The surface this nanobody covered on its target, a GNAT family acetyltransferase from Lachnospiraceae, was a largely helical patch, rich in acidic side chains and flanked by a strand and the chain's N-terminus.

Target sequence: MIQRDDILSMEFLKKTEFTGSHQGMRYRLESVSREEGKVLLATVWPEPFNFVTTPEEKKQREEFTFDEDGVTDAVAWMNDRLFEDREQWQDSRRNWDQCLHLEV

Starting nanobody: QVQLVESGGGSAQPGGSLRLSCAVSGSVNSKANPGWFRQAPGKQRELVARIYGKNGRPNYADSVKGRFTISRDNGWNTVYLQSNSLKPEDSAVYYCNVYQRPDGTIYIEDYWGQGTQVTVSS

Predicted starting complex, target first:
Amino acid sequence: MIQRDDILSMEFLKKTEFTGSHQGMRYRLESVSREEGKVLLATVWPEPFNFVTTPEEKKQREEFTFDEDGVTDAVAWMNDRLFEDREQWQDSRRNWDQCLHLEV
Amino acid sequence: QVQLVESGGGSAQPGGSLRLSCAVSGSVNSKANPGWFRQAPGKQRELVARIYGKNGRPNYADSVKGRFTISRDNGWNTVYLQSNSLKPEDSAVYYCNVYQRPDGTIYIEDYWGQGTQVTVSS
């Protein structure tokens, strides 16, 4: 499963987004400014490789407090997405692997 | 360490209700993320509901939305799943699960109960 130490510090997250990958699921953590202050926005999507080219309807998002408790909550949420939609993530990984083998 | 013990399972008629309880003991803080999973014979374990953080919103699987309610007591000793309008498809072993990051640590612990059987007659 995804762990807290797979993710960079809050000091890093104040300045830039963090992107990772686990078992066919891509994930992104970033600060977003709201009227009441910053929140932590978590986004998950199936591979392919990049956030921009993935259709918005394949992205799932949730907001958390911008602190260590919020990162913990986001990790729980991301692991639940992995568990809940295993077939989607496995299909994405399989297609990616097939494309790599077929290109040569 | 943390122990989770489920109770409140049993048999129900279609349209009936059961209230599942998860007794939480050990070093669990109020910022933990309690959840309920279920597994029917021959199927993979699936998420039913989870609460994210102390004041976080509950999240539900589509199959149980509007019928099931997850909650916890103020003392954080018990997590509940109120299961209404039960269907034969809800028959499964139900498992309590808790994620937490202990204060002053960089790792997340997850804990599972042993499960309680729910059977809804067809």
């Amino acid at each position: 499963m995804i762990q807290r130490d797979d993710i960079l510090s809050m000091e890093f997250l104040k300045k830039t987004e963090f992107t990772g990958s686990h078992q066919g699921m891509r994930y992104r953590l970033e600060s977003v400014s709201r009227e009441e202050g910053k929140v932590l926005l978590a986004t998950v999507w199936p591979e392919p490789f990049n956030f921009v080219t993935t259709p918005e309807e394949k992205k799932q998002r949730e907001e958390f407090t911008f602190d260590e408790d919020g990162v913990t909550d986001a990790v729980a949420w991301m692991n639940d997405r992995l568990f809940e939609d295993r077939e989607q993530w496995q299909d994405s990984r399989r297609n990616w692997d097939q494309c790599l083998h077929l290109e040569v | 360490q943390v122990q989770l013990v489920e109770s409140g399972g049993g048999s129900a008629q279609p349209g009936g209700s059961l209230r599942l309880s998860c007794a939480v003991s050990g070093s669990v803080n109020s910022k933990a993320n309690p959840g309920w999973f279920r597994q029917a014979p021959g199927k993979q374990r699936e998420l039913v509901a989870r609460i994210y953080g102390k004041n976080g919103r509950p999240n539900y699987a589509d199959s149980v939305k509007g019928r099931f309610t997850i909650s916890r007591d103020n003392g954080w000793n018990t997590v509940y799943l109120q299961s209404n309008s039960l269907k034969p498809e809800d028959s499964a072993v139900y498992y309590c699960n808790v994620y937490q990051r202990p204060d002053g640590t960089i790792y997340i612990e997850d804990y599972w109960g042993q499960g309680t059987q729910v059977t809804v007659s067809s």

Numbering runs sequentially along each chain, without an antibody scheme. Every structure and binding outcome here was computed, not measured.

Initially, the binder's CDR1 met target Asp69, Asp73 and Ala76, while CDR2 converged on target Asp80. CDR3 reached the target's N-terminus, and the framework covered its Phe83 and Arg86. Each mutant carried swaps in the binder and was compared with the reference, the best design so far.

Binding-wise, the Y52N, Y99S mutant was predicted to be severely impaired. In CDR2, Tyr52 had lain against target Ala76, Trp77 and Asp80, hydrogen-bonding to the last; in CDR3, Tyr99 had touched target Met1 and Ala76. No reliable complex emerged, perhaps because the smaller side chains could not replace those rings.

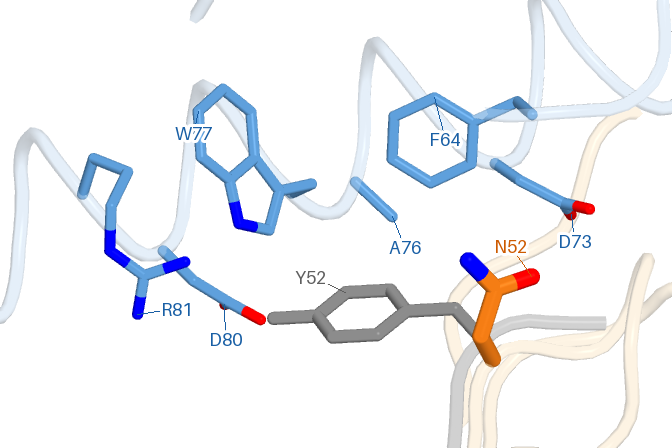
Y52N is overlaid on the earlier pose near target Ala76, Trp77 and Asp80, with the old side chain gray, the new one orange and target residues blue. Throughout, dashed lines are the polar contacts of just the one model drawn; the discussion ignores those that don't recur across predictions.

Under Y52S and Y107G, the modelled interface became much weaker, with no dependable pose. Tyr107 in CDR3 had only grazed target Gln3, so losing the well-connected Tyr52 seemed the likelier cause.

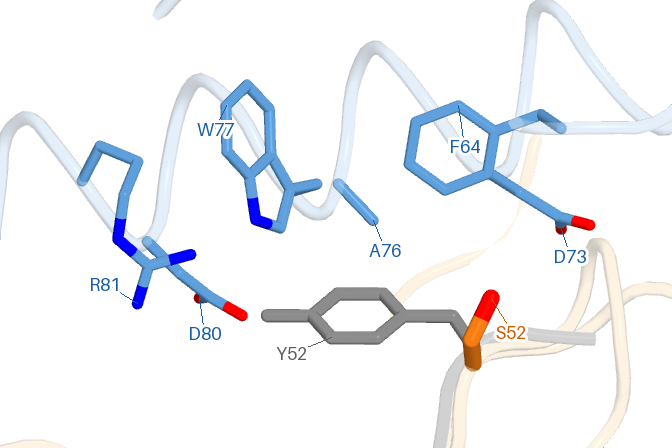
Y52S is overlaid on the earlier pose near target Ala76, Trp77 and Asp80.

In the R101D, D110S mutant, the binder's predicted hold was essentially unchanged. These CDR3 swaps removed Arg101's salt bridge to target Asp69 and hydrogen bond to Thr72, and loosened position 110's contact with target Met1. Binder Tyr99 gained a hydrogen bond to target Asp80, possibly compensating. The reference stayed.

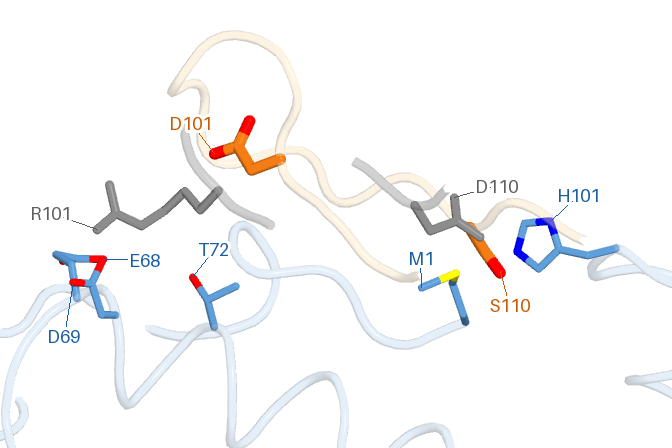
R101D and D110S are shown with target Met1, Asp69 and Thr72.

Predicted binding was impaired in the Y52G, I108V mutant. Glycine removed the Tyr52 side chain entirely, while valine shortened Ile108, a CDR3 residue nestled against target Arg4, Thr72 and Val75. The pose was too uncertain to show which mattered.

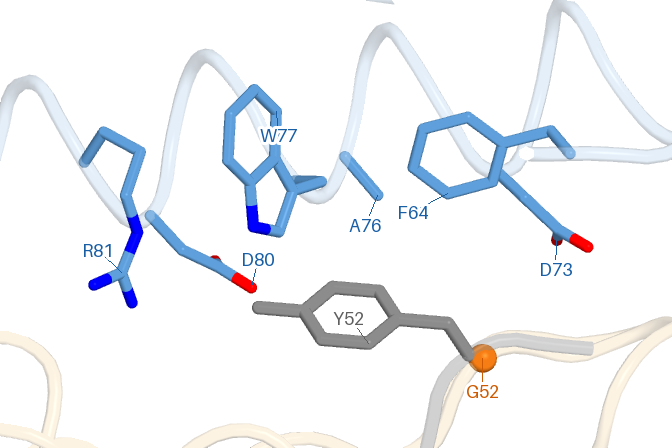
Y52G is shown with target Ala76, Trp77 and Asp80.

With R50L and Y107Q, the computed interface weakened greatly. Arg50 in CDR2 had formed a salt bridge with target Asp80, which leucine cannot do. That probably outweighed changing the peripheral Tyr107, though the mutant could not be placed reliably.

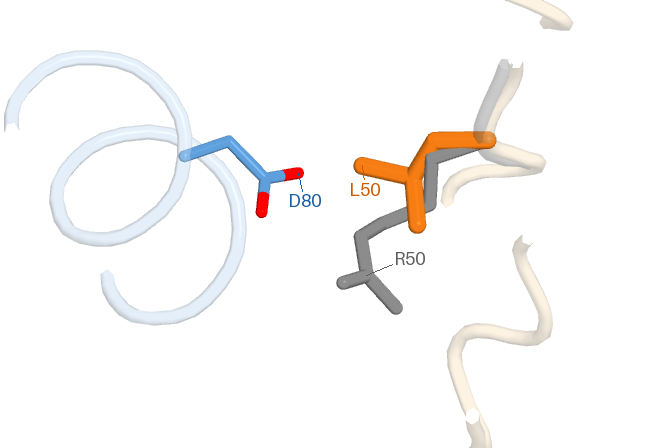
R50L is overlaid on the earlier pose beside target Asp80.

The Y52A, Y99Q mutant had a far weaker predicted hold. Both rings flanking target Ala76 were gone, and alanine could offer target Asp80 no side-chain hydrogen bond. Without a trustworthy pose, the swaps could not be judged separately.

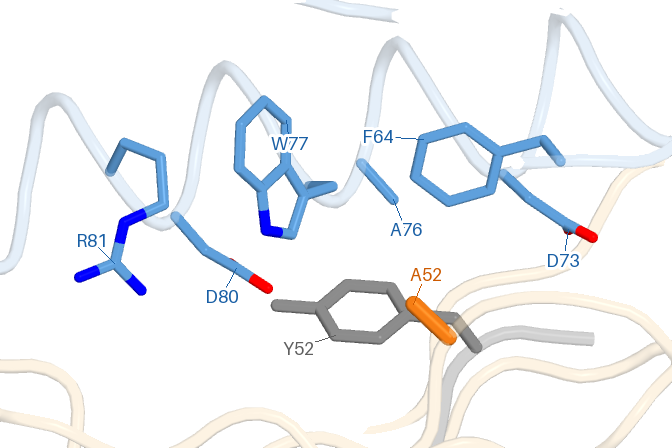
Y52A is shown with target Ala76, Trp77 and Asp80.

For binding, R50N with I108W was predicted to be very damaging. Asparagine lacked the charge and reach of Arg50 toward target Asp80, and tryptophan may have crowded the space Ile108 had filled beside target Thr72 and Val75. The models settled on no clear arrangement.

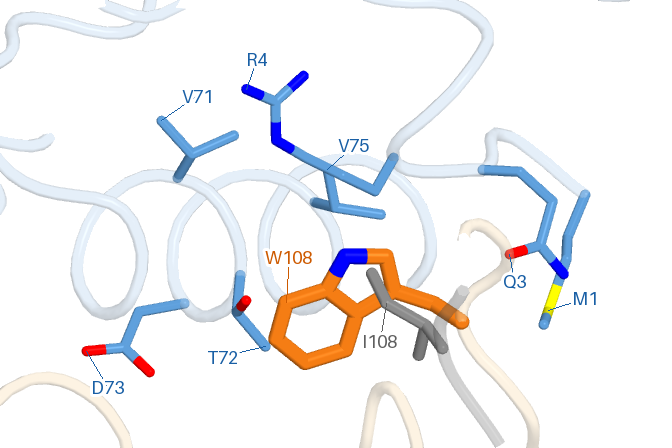
I108W is overlaid on the earlier pose near target Arg4, Thr72 and Val75.

Under I106E and Y107E, the modelled interface became neither stronger nor weaker. Both CDR3 positions had only brushed the target's N-terminal stretch. Glu107 now sat near the like-charged target Asp5, while binder Arg57 gained a salt bridge to target Glu62, perhaps offsetting it. The starting design remained the reference.

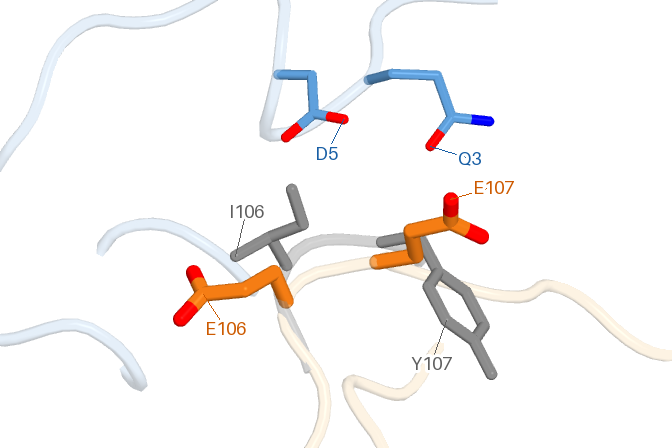
I106E and Y107E are shown with target Gln3 and Asp5.

In the N33S, R57I mutant, the predicted hold was stronger. Ser33 in CDR1 kept asparagine's hydrogen bond to target Asp73 but no longer touched Ala76. Position 57 in CDR2 made no consistent contact before or after, and binder Arg101 newly met target Glu68. These contacts did not readily explain the gain. Both swaps entered the reference.

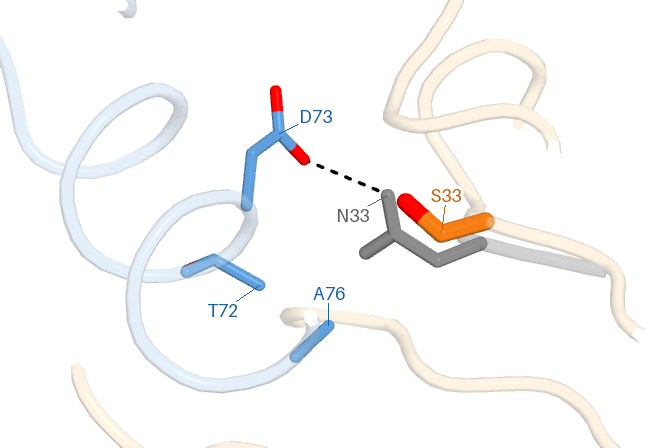
N33S is shown with target Thr72, Asp73 and Ala76.

Binding-wise, the I108A, D110Y mutant was predicted to be improved. Asp110 had lacked a steady partner, whereas Tyr110 rested against target Met1 and Phe83 and hydrogen-bonded to Asp80 and the backbone of Asn79 and Asp80. Ala108 gave up isoleucine's packing but made a backbone hydrogen bond to target Gln3. The pose shifted, costing binder Ser33 its bond to target Asp73. Tyrosine's ring and hydroxyl plausibly drove the gain, although neither swap was tested alone. Both were kept.

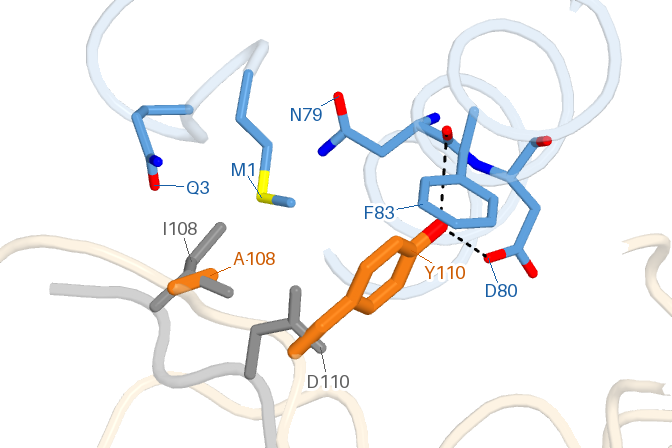
D110Y and I108A are shown with target Met1, Gln3, Asn79, Asp80 and Phe83, the old binder overlaid on the new pose.

Under Y99G and Y107S, the computed interface became far weaker and its geometry uncertain. In the reference, Tyr99 touched target Met1 and Ala76 and hydrogen-bonded to Asn79, while Tyr107 leaned on target Gln3. Stripping both rings presumably left CDR3 poorly supported.

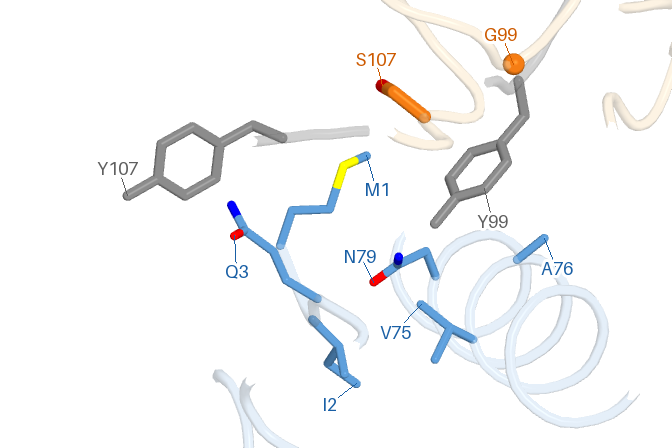
Y99G and Y107S are shown with target Met1, Gln3, Ala76 and Asn79.

The binder's predicted hold was much weaker with Y52I and Y107N. In a shifted pose, Ile52 still touched target Asp73 and Trp77 but lost Ala76 and Asp80, including tyrosine's hydrogen bond. Asn107 traded contact with target Gln3 for hydrogen bonds to Asp5. Hydrophobic bulk at 52 apparently could not stand in for tyrosine.

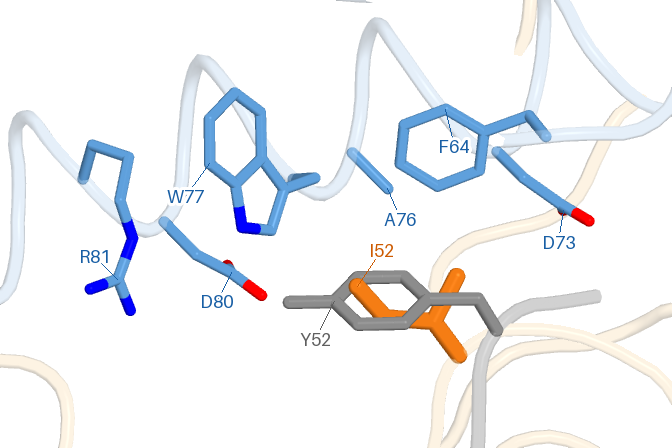
Y52I is shown with target Asp73, Ala76, Trp77 and Asp80.

Modelled binding was impaired in the G53S, E109W mutant. Ser53 in CDR2 hydrogen-bonded to target Asp73, which glycine had only skimmed, and binder Lys54 gained a salt bridge to target Asp67. However, binder Tyr52 lost its packing against target Asp80, possibly a costlier change. Trp109 in CDR3, like glutamate, hardly reached target Met1.

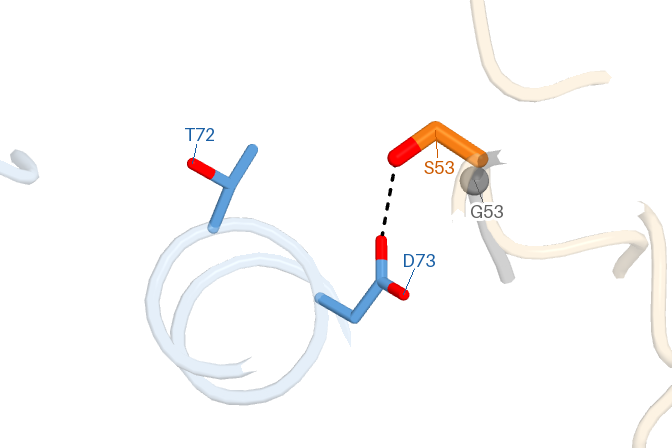
G53S is shown with target Thr72 and Asp73.

Under N59H and Y99L, the predicted interface became weaker. Position 59 in CDR2 remained marginal to it. Leu99 preserved contact with target Met1 and Ala76 but lost Asn79, suggesting that the hydrogen bond there had been useful.

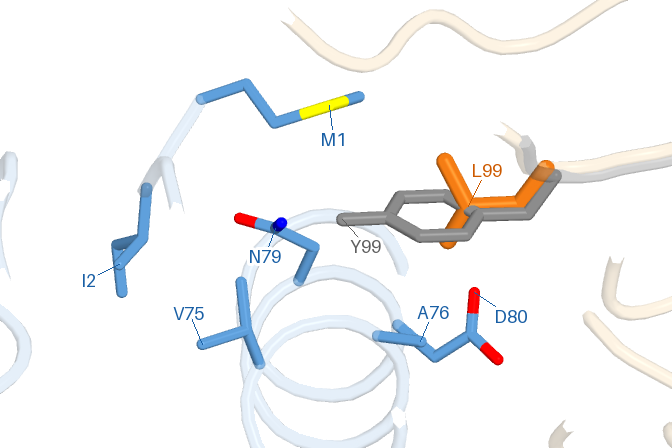
Y99L is shown with target Met1, Ala76 and Asn79.

In the G53S, Y110K mutant, the computed hold was far weaker. Ser53 again bonded to target Asp73, and binder Tyr52 again lost packing against target Asp80. Lys110 formed a salt bridge with that aspartate but gave up target Phe83 and the backbone hydrogen bonds. A complementary charge seemed a poor substitute for tyrosine.

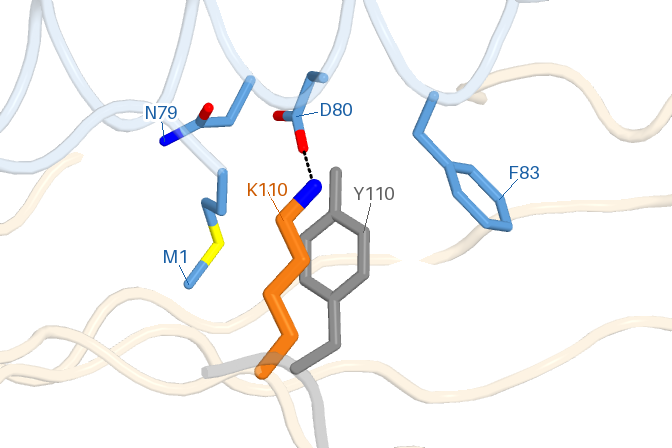
Y110K is shown with target Met1, Asn79, Asp80 and Phe83.

The P58I, Y99Q mutant was predicted to have improved binding. Gln99 let go of target Met1 but kept the hydrogen bond to Asn79 and added one to the backbone of Ala76, so its amide appeared well suited here. Position 58 in CDR2 had no lasting target contact either way, yet may have contributed indirectly: nearby, binder Tyr52 and Lys54 gained hydrogen bonds to target Arg81 and Asp73, respectively. Both swaps joined the reference. Glutamine's earlier poor showing may therefore have reflected its partner, Y52A.

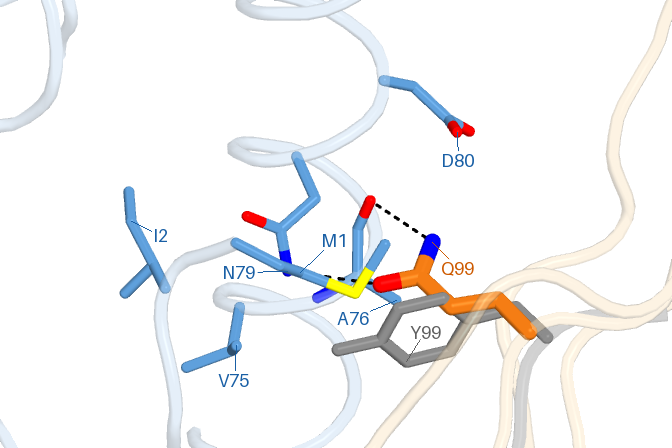
Y99Q is shown with target Met1, Ala76 and Asn79.

With R101G and E109Y, the modelled interface became weaker. Arg101 had by now only grazed target Asp5, Gly101 scarcely reached target Thr72, and position 109 stayed at the fringe of target Met1. The contacts left this loss unexplained.

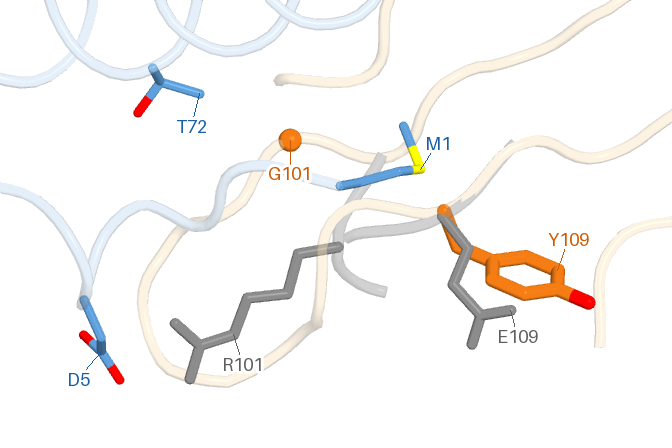
E109Y and R101G are shown with target Met1, Asp5 and Thr72.

The predicted hold of the K54N, Y110L mutant was much weaker. Asn54 kept lysine's contacts and added a side-chain hydrogen bond to target Asp73. Leu110 still touched target Met1 and Phe83 but lost tyrosine's bonds to Asn79 and Asp80, and binder Gln99 also lost its bond to target Asn79. Packing alone was seemingly insufficient at 110.

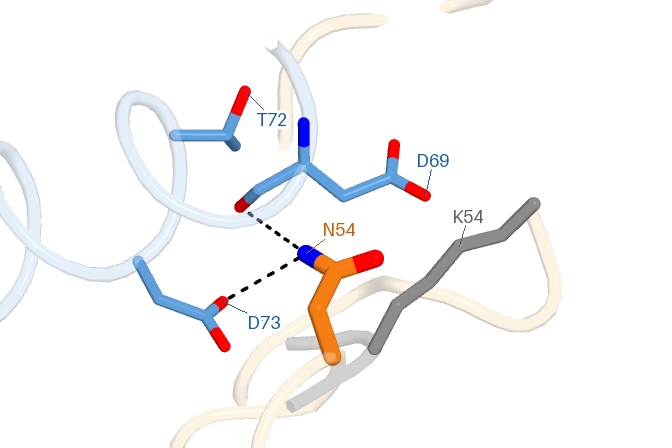
K54N is shown with target Asp69, Thr72 and Asp73.

Binding-wise, the Y52L, N55L mutant was predicted to be badly impaired, with no credible pose. Tyr52 had hydrogen-bonded to target Asp80 and Arg81, and Asn55 in CDR2 to target Thr65 and Asp73. Leucine side chains can make none of these bonds, which probably undermined the loop's attachment.

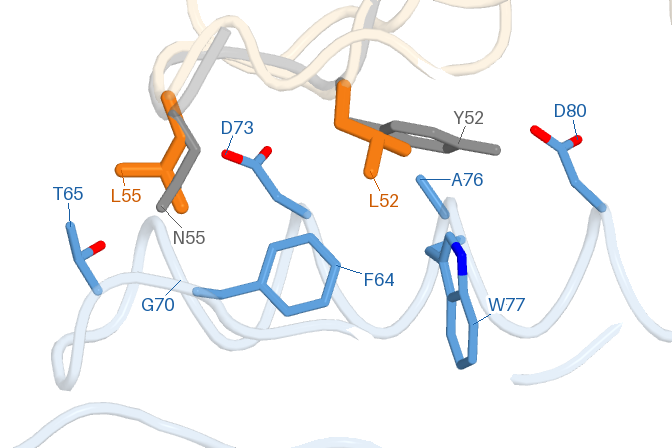
Y52L and N55L are overlaid on the earlier pose near target Thr65, Asp73, Trp77 and Asp80.

The best design overall carried N33S, R57I, P58I, Y99Q, I108A and D110Y. Its interface was confidently modelled, and its predicted binding was far better than the starting design's.

Final nanobody: QVQLVESGGGSAQPGGSLRLSCAVSGSVNSKASPGWFRQAPGKQRELVARIYGKNGIINYADSVKGRFTISRDNGWNTVYLQSNSLKPEDSAVYYCNVQQRPDGTIYAEYYWGQGTQVTVSS

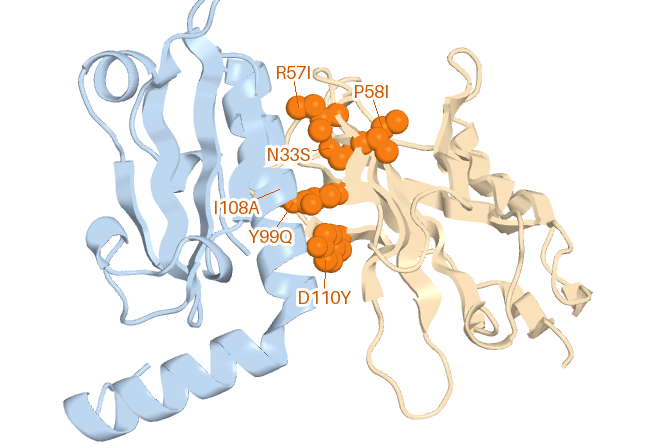
The final complex is shown with the target pale blue, the binder pale orange and side chains differing from the start as orange spheres.

Since swaps came in pairs, individual roles remained inferences, but the predictions favored a binder centered on target Asp80. That meant a long, positive arginine at binder position 50 and tyrosines at 52 and 110, whose rings covered target Trp77 and Phe83, respectively, while both hydrogen-bonded to Asp80. They also favored a hydrogen-bonding side chain at 99, such as glutamine, facing target Ala76 and Asn79, and a polar asparagine at 55 facing target Thr65 and Asp73. Small alanine sufficed at 108, and binder Phe37, Arg45 and Trp112 supplied framework cover for target Phe83.

The predictions argued against replacing Arg50 or Tyr52, putting leucine at 99, or exchanging Tyr110 for a merely charged or merely hydrophobic residue. Extra hydrogen bonds to target Asp73 from binder positions 53 or 54 did not pay off in mutants that also lost contacts around target Asp80.